Side-chain preferences of a minibinder directed at a DUF1876 protein

The target was a DUF1876 domain-containing protein from Coralloluteibacterium, and the sequence used may represent a single domain of it. The binding site combined a helical face, bearing both hydrophobic and charged side chains, with a neighbouring strand and loops.

Target sequence: MTERFTRHETYEDYAITIRAHRAEADAAWELRVDIANPEGVRCMPAQRIANVEGASREDVAEVGLEQARILVYEFQKYGLEHQSRPPAED

The starting design, a 91-residue helical minibinder, had the sequence: VSEEEERNEEAAAVKFQIIILEHALKRLLKKSKKAGDDEAVKLIKERLKIISEAKDTLDSSGNYEDLEAIVKAVEPLFSELRKLIKKLRKQ

Here is the predicted structure of the unmutated complex.
Amino acid sequence: MTERFTRHETYEDYAITIRAHRAEADAAWELRVDIANPEGVRCMPAQRIANVEGASREDVAEVGLEQARILVYEFQKYGLEHQSRPPAED
Amino acid sequence: VSEEEERNEEAAAVKFQIIILEHALKRLLKKSKKAGDDEAVKLIKERLKIISEAKDTLDSSGNYEDLEAIVKAVEPLFSELRKLIKKLRKQ
Repeated sequence: MTERFTRHETYEDYAITIRAHRAEADAAWELRVDIANPEGVRCMPAQRIANVEGASREDVAEVGLEQARILVYEFQKYGLEHQSRPPAED
Repeated sequence: VSEEEERNEEAAAVKFQIIILEHALKRLLKKSKKAGDDEAVKLIKERLKIISEAKDTLDSSGNYEDLEAIVKAVEPLFSELRKLIKKLRKQ
């Protein structure tokens, strides 16, 4: 049975969404991390984290949240002009 | 979503991670040199070499095996970056 859950956090006015899933109860989790800027626009490619282990859904989500907080912090320090282009599209 | 599209999305995500890690490590390298922390300087330079090699591999290859190797090389760098940030804040 596939298990799924979602967690949201606001960090520095950025919206972080963690979508987690696993194929069965004893499998490791896979996370999708979506980060939107304060205007609600996706400002970086969706991140994927495989093989996440955790005793609870909160522990699993925290793995994704920790990475997202680092990405947001450094994205702000690096400057938005280097990260502002939309994903490639036909 | 095809397997090729998923690989392209993962490659884009890893490229972004490499850019962020490179920026953060270069910033911490300057701080480590100013603090005279020779061990941190050495460690950061070694990690920047890993990033440079990952960038070269990613630019020259599109196959799945190379992407997985790059992800494995890059994945632990976020944990190490967090530790370095904490260490340098105490200086």

All structures were generated by a model, and all effects on binding were predicted from those structures rather than measured.

Initially, the first helix of the binder supplied most of the interface. Its Glu10, Ala13 and Gln17 met the target strand at Gln47 and Arg48, and its Phe16 lay in a largely hydrophobic patch. Further along, its Ile19, Ile20, His23, Ala24 and Arg27 covered the target helix around Glu74 and Tyr78. From the third helix, binder Phe78 rested on target Gln67, Ile70 and Leu71, while binder Arg82 paired with target Glu66. Each mutant was made from, and compared with, the best design so far, here called the reference.

The I19G edit seemed to hurt predicted binding. Ile19, on the first helix of the binder, had rested against target Tyr78, and with glycine in its place the complex could not be modelled with confidence. Glycine offers no side chain to cover an aromatic ring and also tends to loosen helices, so either effect may have contributed. Isoleucine was retained.

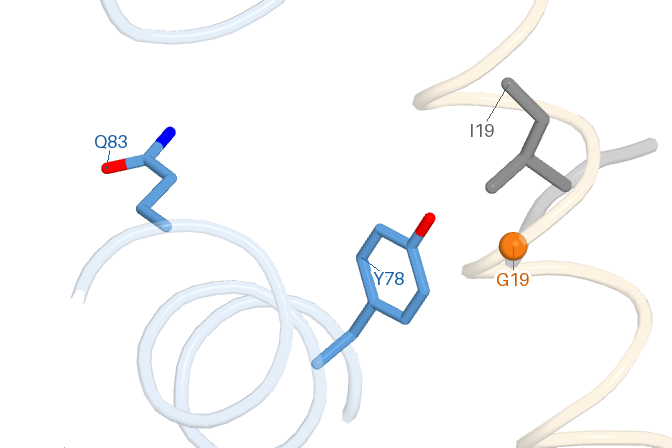
The I19G edit beside target Tyr78 and Gln83, with the old side chain in gray, the new residue in orange and target residues in blue. The close-ups each come from a single predicted structure, whose polar contacts are dashed; the discussion ignores those that don't recur across predictions.

Were the binder to take on A24E, the predicted result would be a large loss of binding. Ala24 of the first helix sat directly against target Glu74, and the mutant yielded no reliable arrangement of the two chains. A longer, negatively charged side chain probably both crowded and repelled the target glutamate. The reference stood.

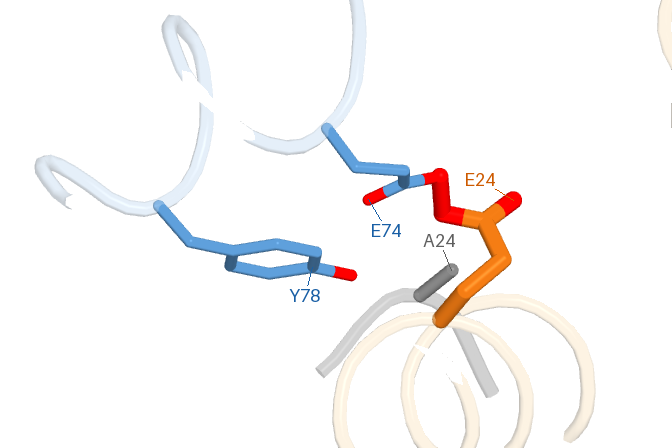
The A24E edit, with target Glu74 and Tyr78.

In the I85Y mutant, predicted recognition of the target was improved over the reference. Ile85, on the third helix of the binder, had only grazed target Glu74, whereas tyrosine lay against both Tyr73 and Glu74 and formed a hydrogen bond to the latter. Its longer reach and terminal hydroxyl apparently suited a surface that is both aromatic and acidic. The first helix gained contacts too, with binder Ile20 meeting target Tyr78 and binder His23 meeting target Glu81. This mutant became the reference.

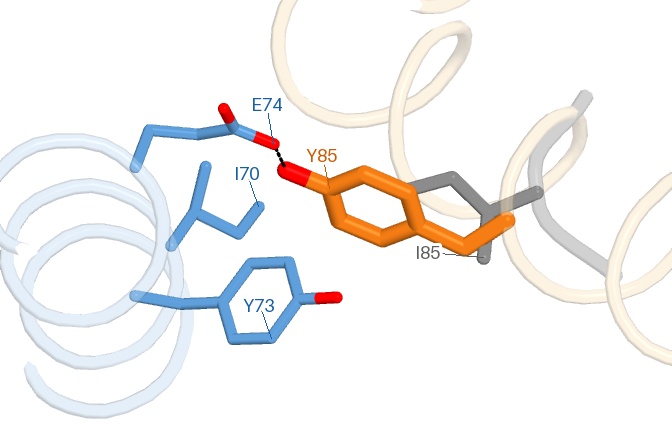
The I85Y edit, with target Ile70, Tyr73 and Glu74.

For the A12I mutant, binding was expected to be stronger than that of the reference. Both alanine and isoleucine at this first-helix position touched target Pro45, but the larger aliphatic group may have covered the proline ring more fully. The gain came despite a loosening of the contact between binder Ala13 and target Gln47. The edit was carried forward alongside I85Y.

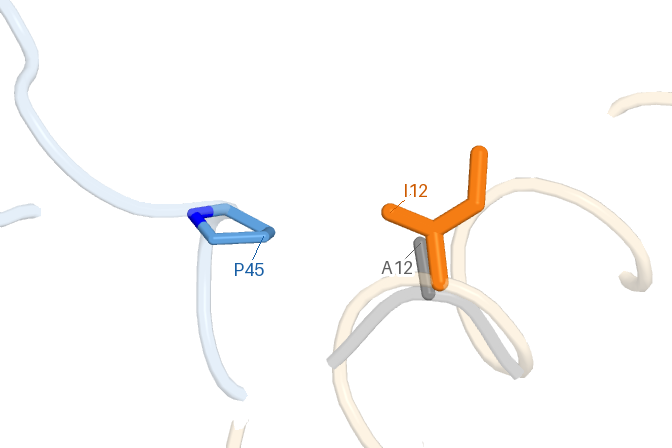
The A12I edit, with target Pro45.

The E75M edit seemed to do little or nothing to predicted binding. Glu75, on the third helix of the binder, had skimmed target Arg48, Ile49 and Ala50, while methionine settled against Ile49 and Gln67. Closer packing thus brought no clear benefit, possibly because it was offset by the removal of a negative charge near the target arginine. The edit was not kept.

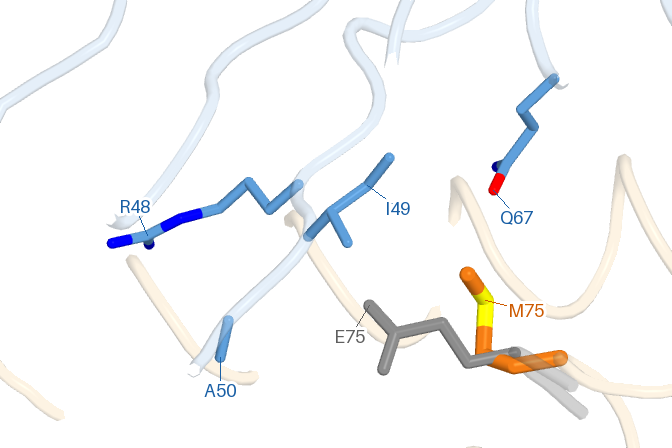
The E75M edit, with target Arg48, Ile49, Ala50 and Gln67.

When the binder took on R82K, the result was an improvement in predicted binding. In the reference, Arg82 of the third helix formed a salt bridge with target Glu66 but no longer packed against it as it had at the start. Lysine preserved the charge pairing and also lay against the glutamate, suggesting that the shorter, slimmer cation fitted this spacing better. Lys82 joined Ile12 and Tyr85 in the reference.

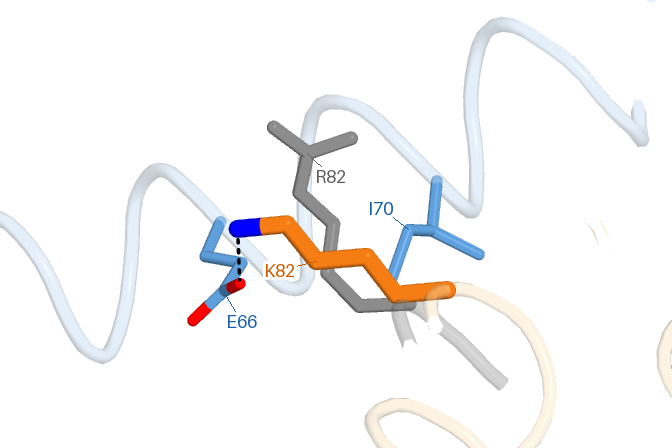
The R82K edit, with target Glu66 and Ile70.

In the A24I mutant, recognition of the target was computed to be far poorer than in the reference. The close fit of binder Ala24 against target Glu74 gave way to a complex whose geometry was uncertain. Because isoleucine is uncharged, repulsion could not explain both this result and the one for glutamate. The simpler inference was that the position had room for little more than a methyl group, and alanine stayed.

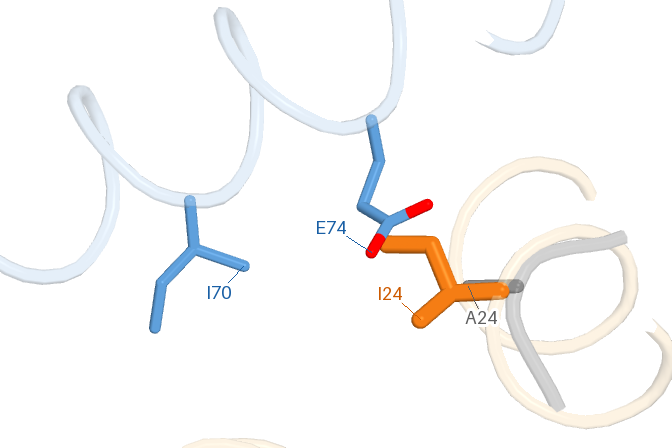
The A24I mutant laid onto the pose of the reference, with target Ile70 and Glu74.

For the Q17R mutant, much weaker binding was expected than for the reference. Gln17, on the first helix of the binder, made a hydrogen bond to target Gln47, and so did arginine, so the contacts did not explain the loss. Extra length and a positive charge in the vicinity of target Arg48 were possible causes. The edit was discarded.

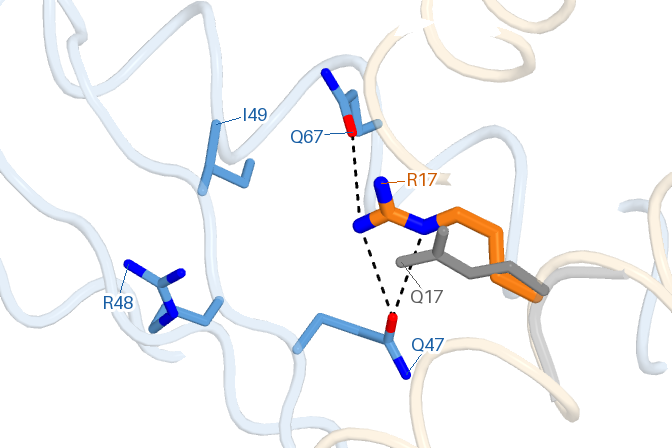
The Q17R edit, with target Gln47, Arg48, Ile49 and Gln67.

The A13G edit appeared to weaken modelled binding. Alanine and glycine at this first-helix position both made only glancing contact with target Pro45, Ala46 and Gln47. With the contacts essentially unchanged, the cost may have come from the greater backbone freedom of glycine, which makes a helix harder to hold in shape. The reference kept its alanine.

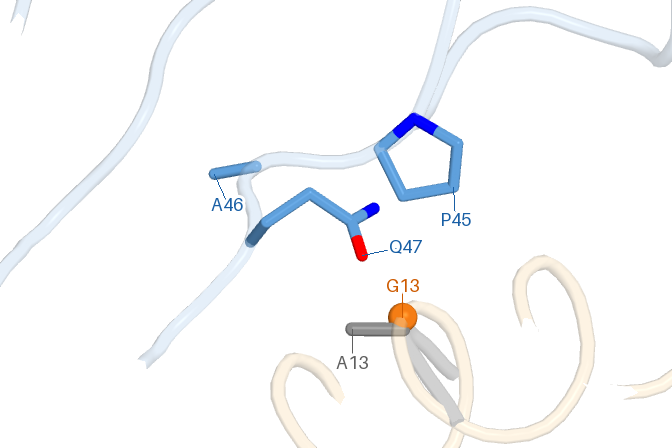
The A13G edit, with target Pro45, Ala46 and Gln47.

Were the updated reference to take on I19G, the predicted result would be a severe loss of binding. Binder Ile19 now touched target Pro87 as well as Tyr78, and its removal again left no dependable model of the complex. The penalty was greater than in the starting design, perhaps because the side chain had come to link the target helix with a loop. The edit was again set aside.

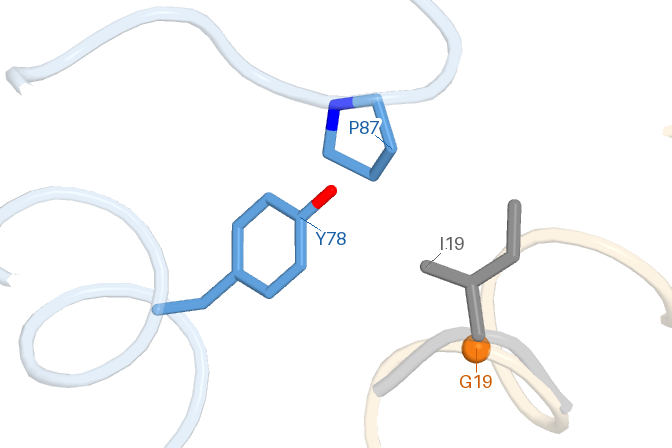
The I19G mutant laid onto the pose of the reference, with target Tyr78 and Pro87.

In the F16R mutant, predicted recognition of the target fell far below that of the reference. Phe16, on the first helix of the binder, had nestled among target Met44, Pro45, Leu71, Phe75, Pro87 and Ala88, and the arginine mutant could not be placed convincingly. Such nonpolar surroundings would offer little compensation for stripping water from a charged group. Phenylalanine was retained.

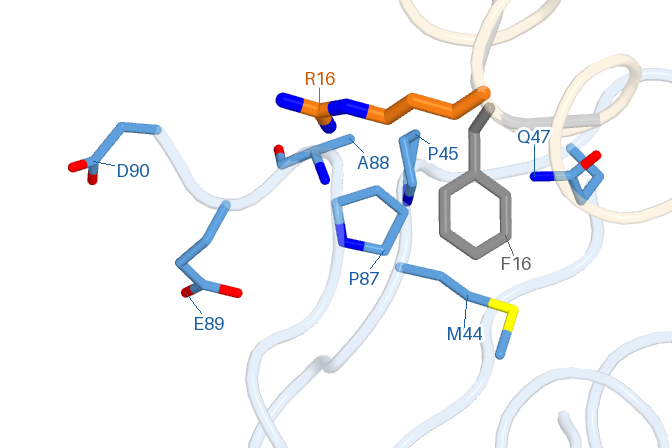
The F16R mutant superimposed on the reference pose, with target residues including Met44, Pro45, Pro87 and Ala88.

For the F16W mutant, binding was expected to be far weaker than that of the reference. Tryptophan still reached target Met44, Pro45, Phe75 and Pro87 but lost Leu71 and Ala88, and binder Ile20 parted from target Phe75. Aromatic character alone was evidently insufficient: the larger ring probably sat differently in the pocket and disturbed the packing one helical turn away. The reference was unchanged.

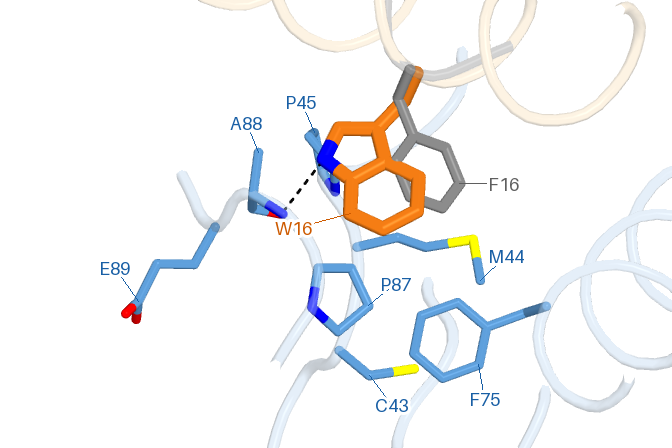
The F16W edit, with target residues including Met44, Pro45, Phe75, Pro87 and Ala88.

The L81R edit seemed to hurt predicted binding greatly. Leu81, on the third helix of the binder, had only brushed target Ile70 and Glu74, yet no trustworthy complex emerged with arginine. Such light contact hardly accounted for the loss. The leucine may instead have helped hold the helices of the binder together, in a space unsuited to a long, charged side chain. It remained in place.

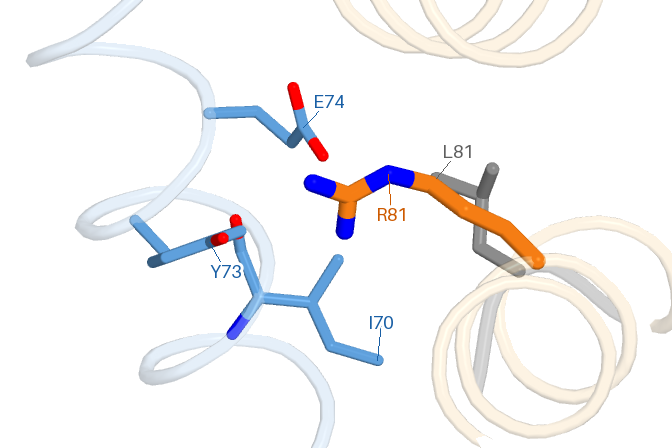
The L81R mutant laid onto the pose of the reference, with target Ile70, Tyr73 and Glu74.

When the binder took on A13Y, the result was a large loss of predicted binding. Binder Ala13 lay just within reach of target Pro45, Ala46 and Gln47, and with tyrosine the placement of the binder became uncertain. The gap was probably too narrow for a ring. Together with the glycine result, this pointed to a need for a residue both small and favorable to a helix, and alanine was kept.

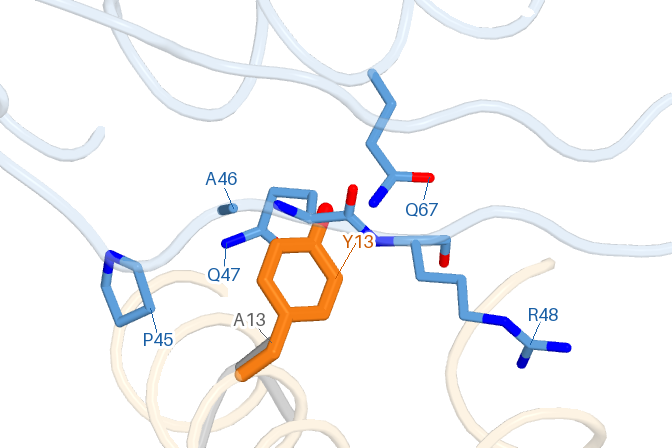
The A13Y mutant superimposed on the reference pose, with target Pro45, Ala46, Gln47, Arg48 and Gln67.

In the R27K mutant, modelled recognition of the target was much poorer than in the reference. Arg27, on the first helix of the binder, formed a salt bridge with target Glu74 and lay against target Lys77 despite their like charges. Lysine conserved the charge but gave no well-defined complex. The reach and broad hydrogen-bonding head of arginine may have been needed to engage the glutamate so near another cation. The edit was not adopted.

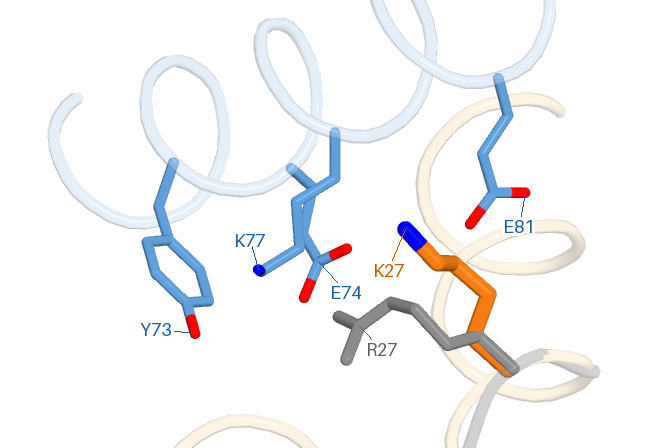
The R27K mutant laid onto the pose of the reference, with target Tyr73, Glu74, Lys77 and Glu81.

For the R27L mutant, expected binding was far weaker than for the reference. Leucine touched target Glu81, but the salt bridge to Glu74 and the contact with Lys77 were gone, and binder His23 no longer packed against Glu81. Relief of the like-charge approach apparently could not repay the loss of the arginine-glutamate pair, so the binder retained Arg27.

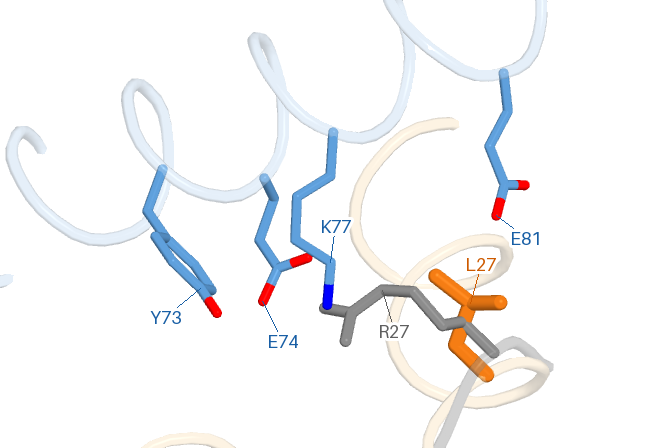
The R27L edit, with target Tyr73, Glu74, Lys77 and Glu81.

Were the current reference to take on A24E, the predicted result would again be a large loss of binding. Binder Ala24 still abutted target Glu74, and glutamate once more left the binding arrangement unresolved. The gains made elsewhere had seemingly not made this tight spot more tolerant, and the edit was rejected.

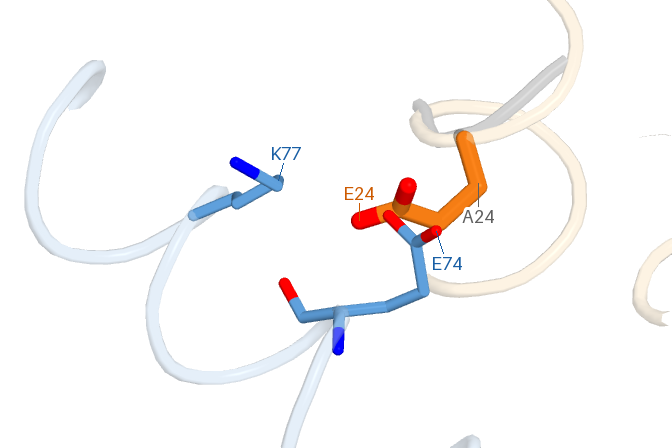
The A24E mutant superimposed on the reference pose, with target Glu74 and Lys77.

The best design overall combined A12I, R82K and I85Y. It was predicted to bind far better than the starting design, and its interface was modelled with confidence.

Final sequence: VSEEEERNEEAIAVKFQIIILEHALKRLLKKSKKAGDDEAVKLIKERLKIISEAKDTLDSSGNYEDLEAIVKAVEPLFSELKKLYKKLRKQ

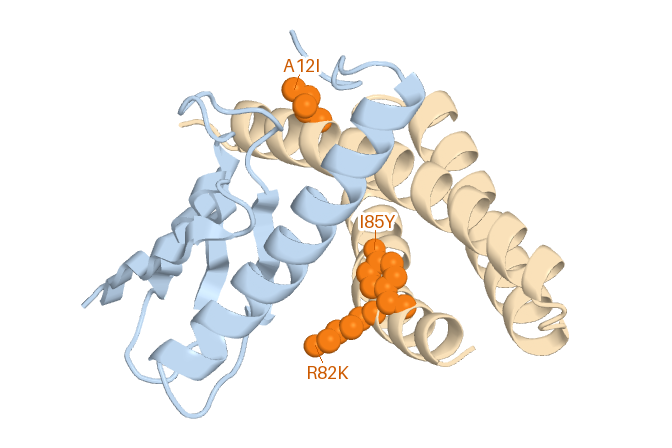
The whole final complex, with the target in pale blue, the binder in pale orange and the side chains that differ from the start as orange spheres.

Taken together, the predictions favored a binder whose first helix placed phenylalanine at position 16 in the hydrophobic pocket, supported by isoleucine at 12 against target Pro45 and at 19 against target Tyr78 and Pro87. Around target Glu74, they favored a small alanine at binder position 24, a salt-bridging arginine at 27 and a hydrogen-bonding tyrosine at 85. Alanine at 13 and neutral glutamine at 17 suited the target strand, while lysine at 82 was the preferred partner for target Glu66. Binder Glu10, Ile20, His23 and Phe78 completed the modelled interface, although no alternatives to them were tested.

The predictions argued against glycine at binder positions 13 and 19, added bulk at 13, 16 and 24, arginine at 16, 17 and 81, and lysine or leucine at 27. They favored larger side chains at positions 12 and 85, toward the margins of the site, and preservation of the existing shapes and charges at its centre.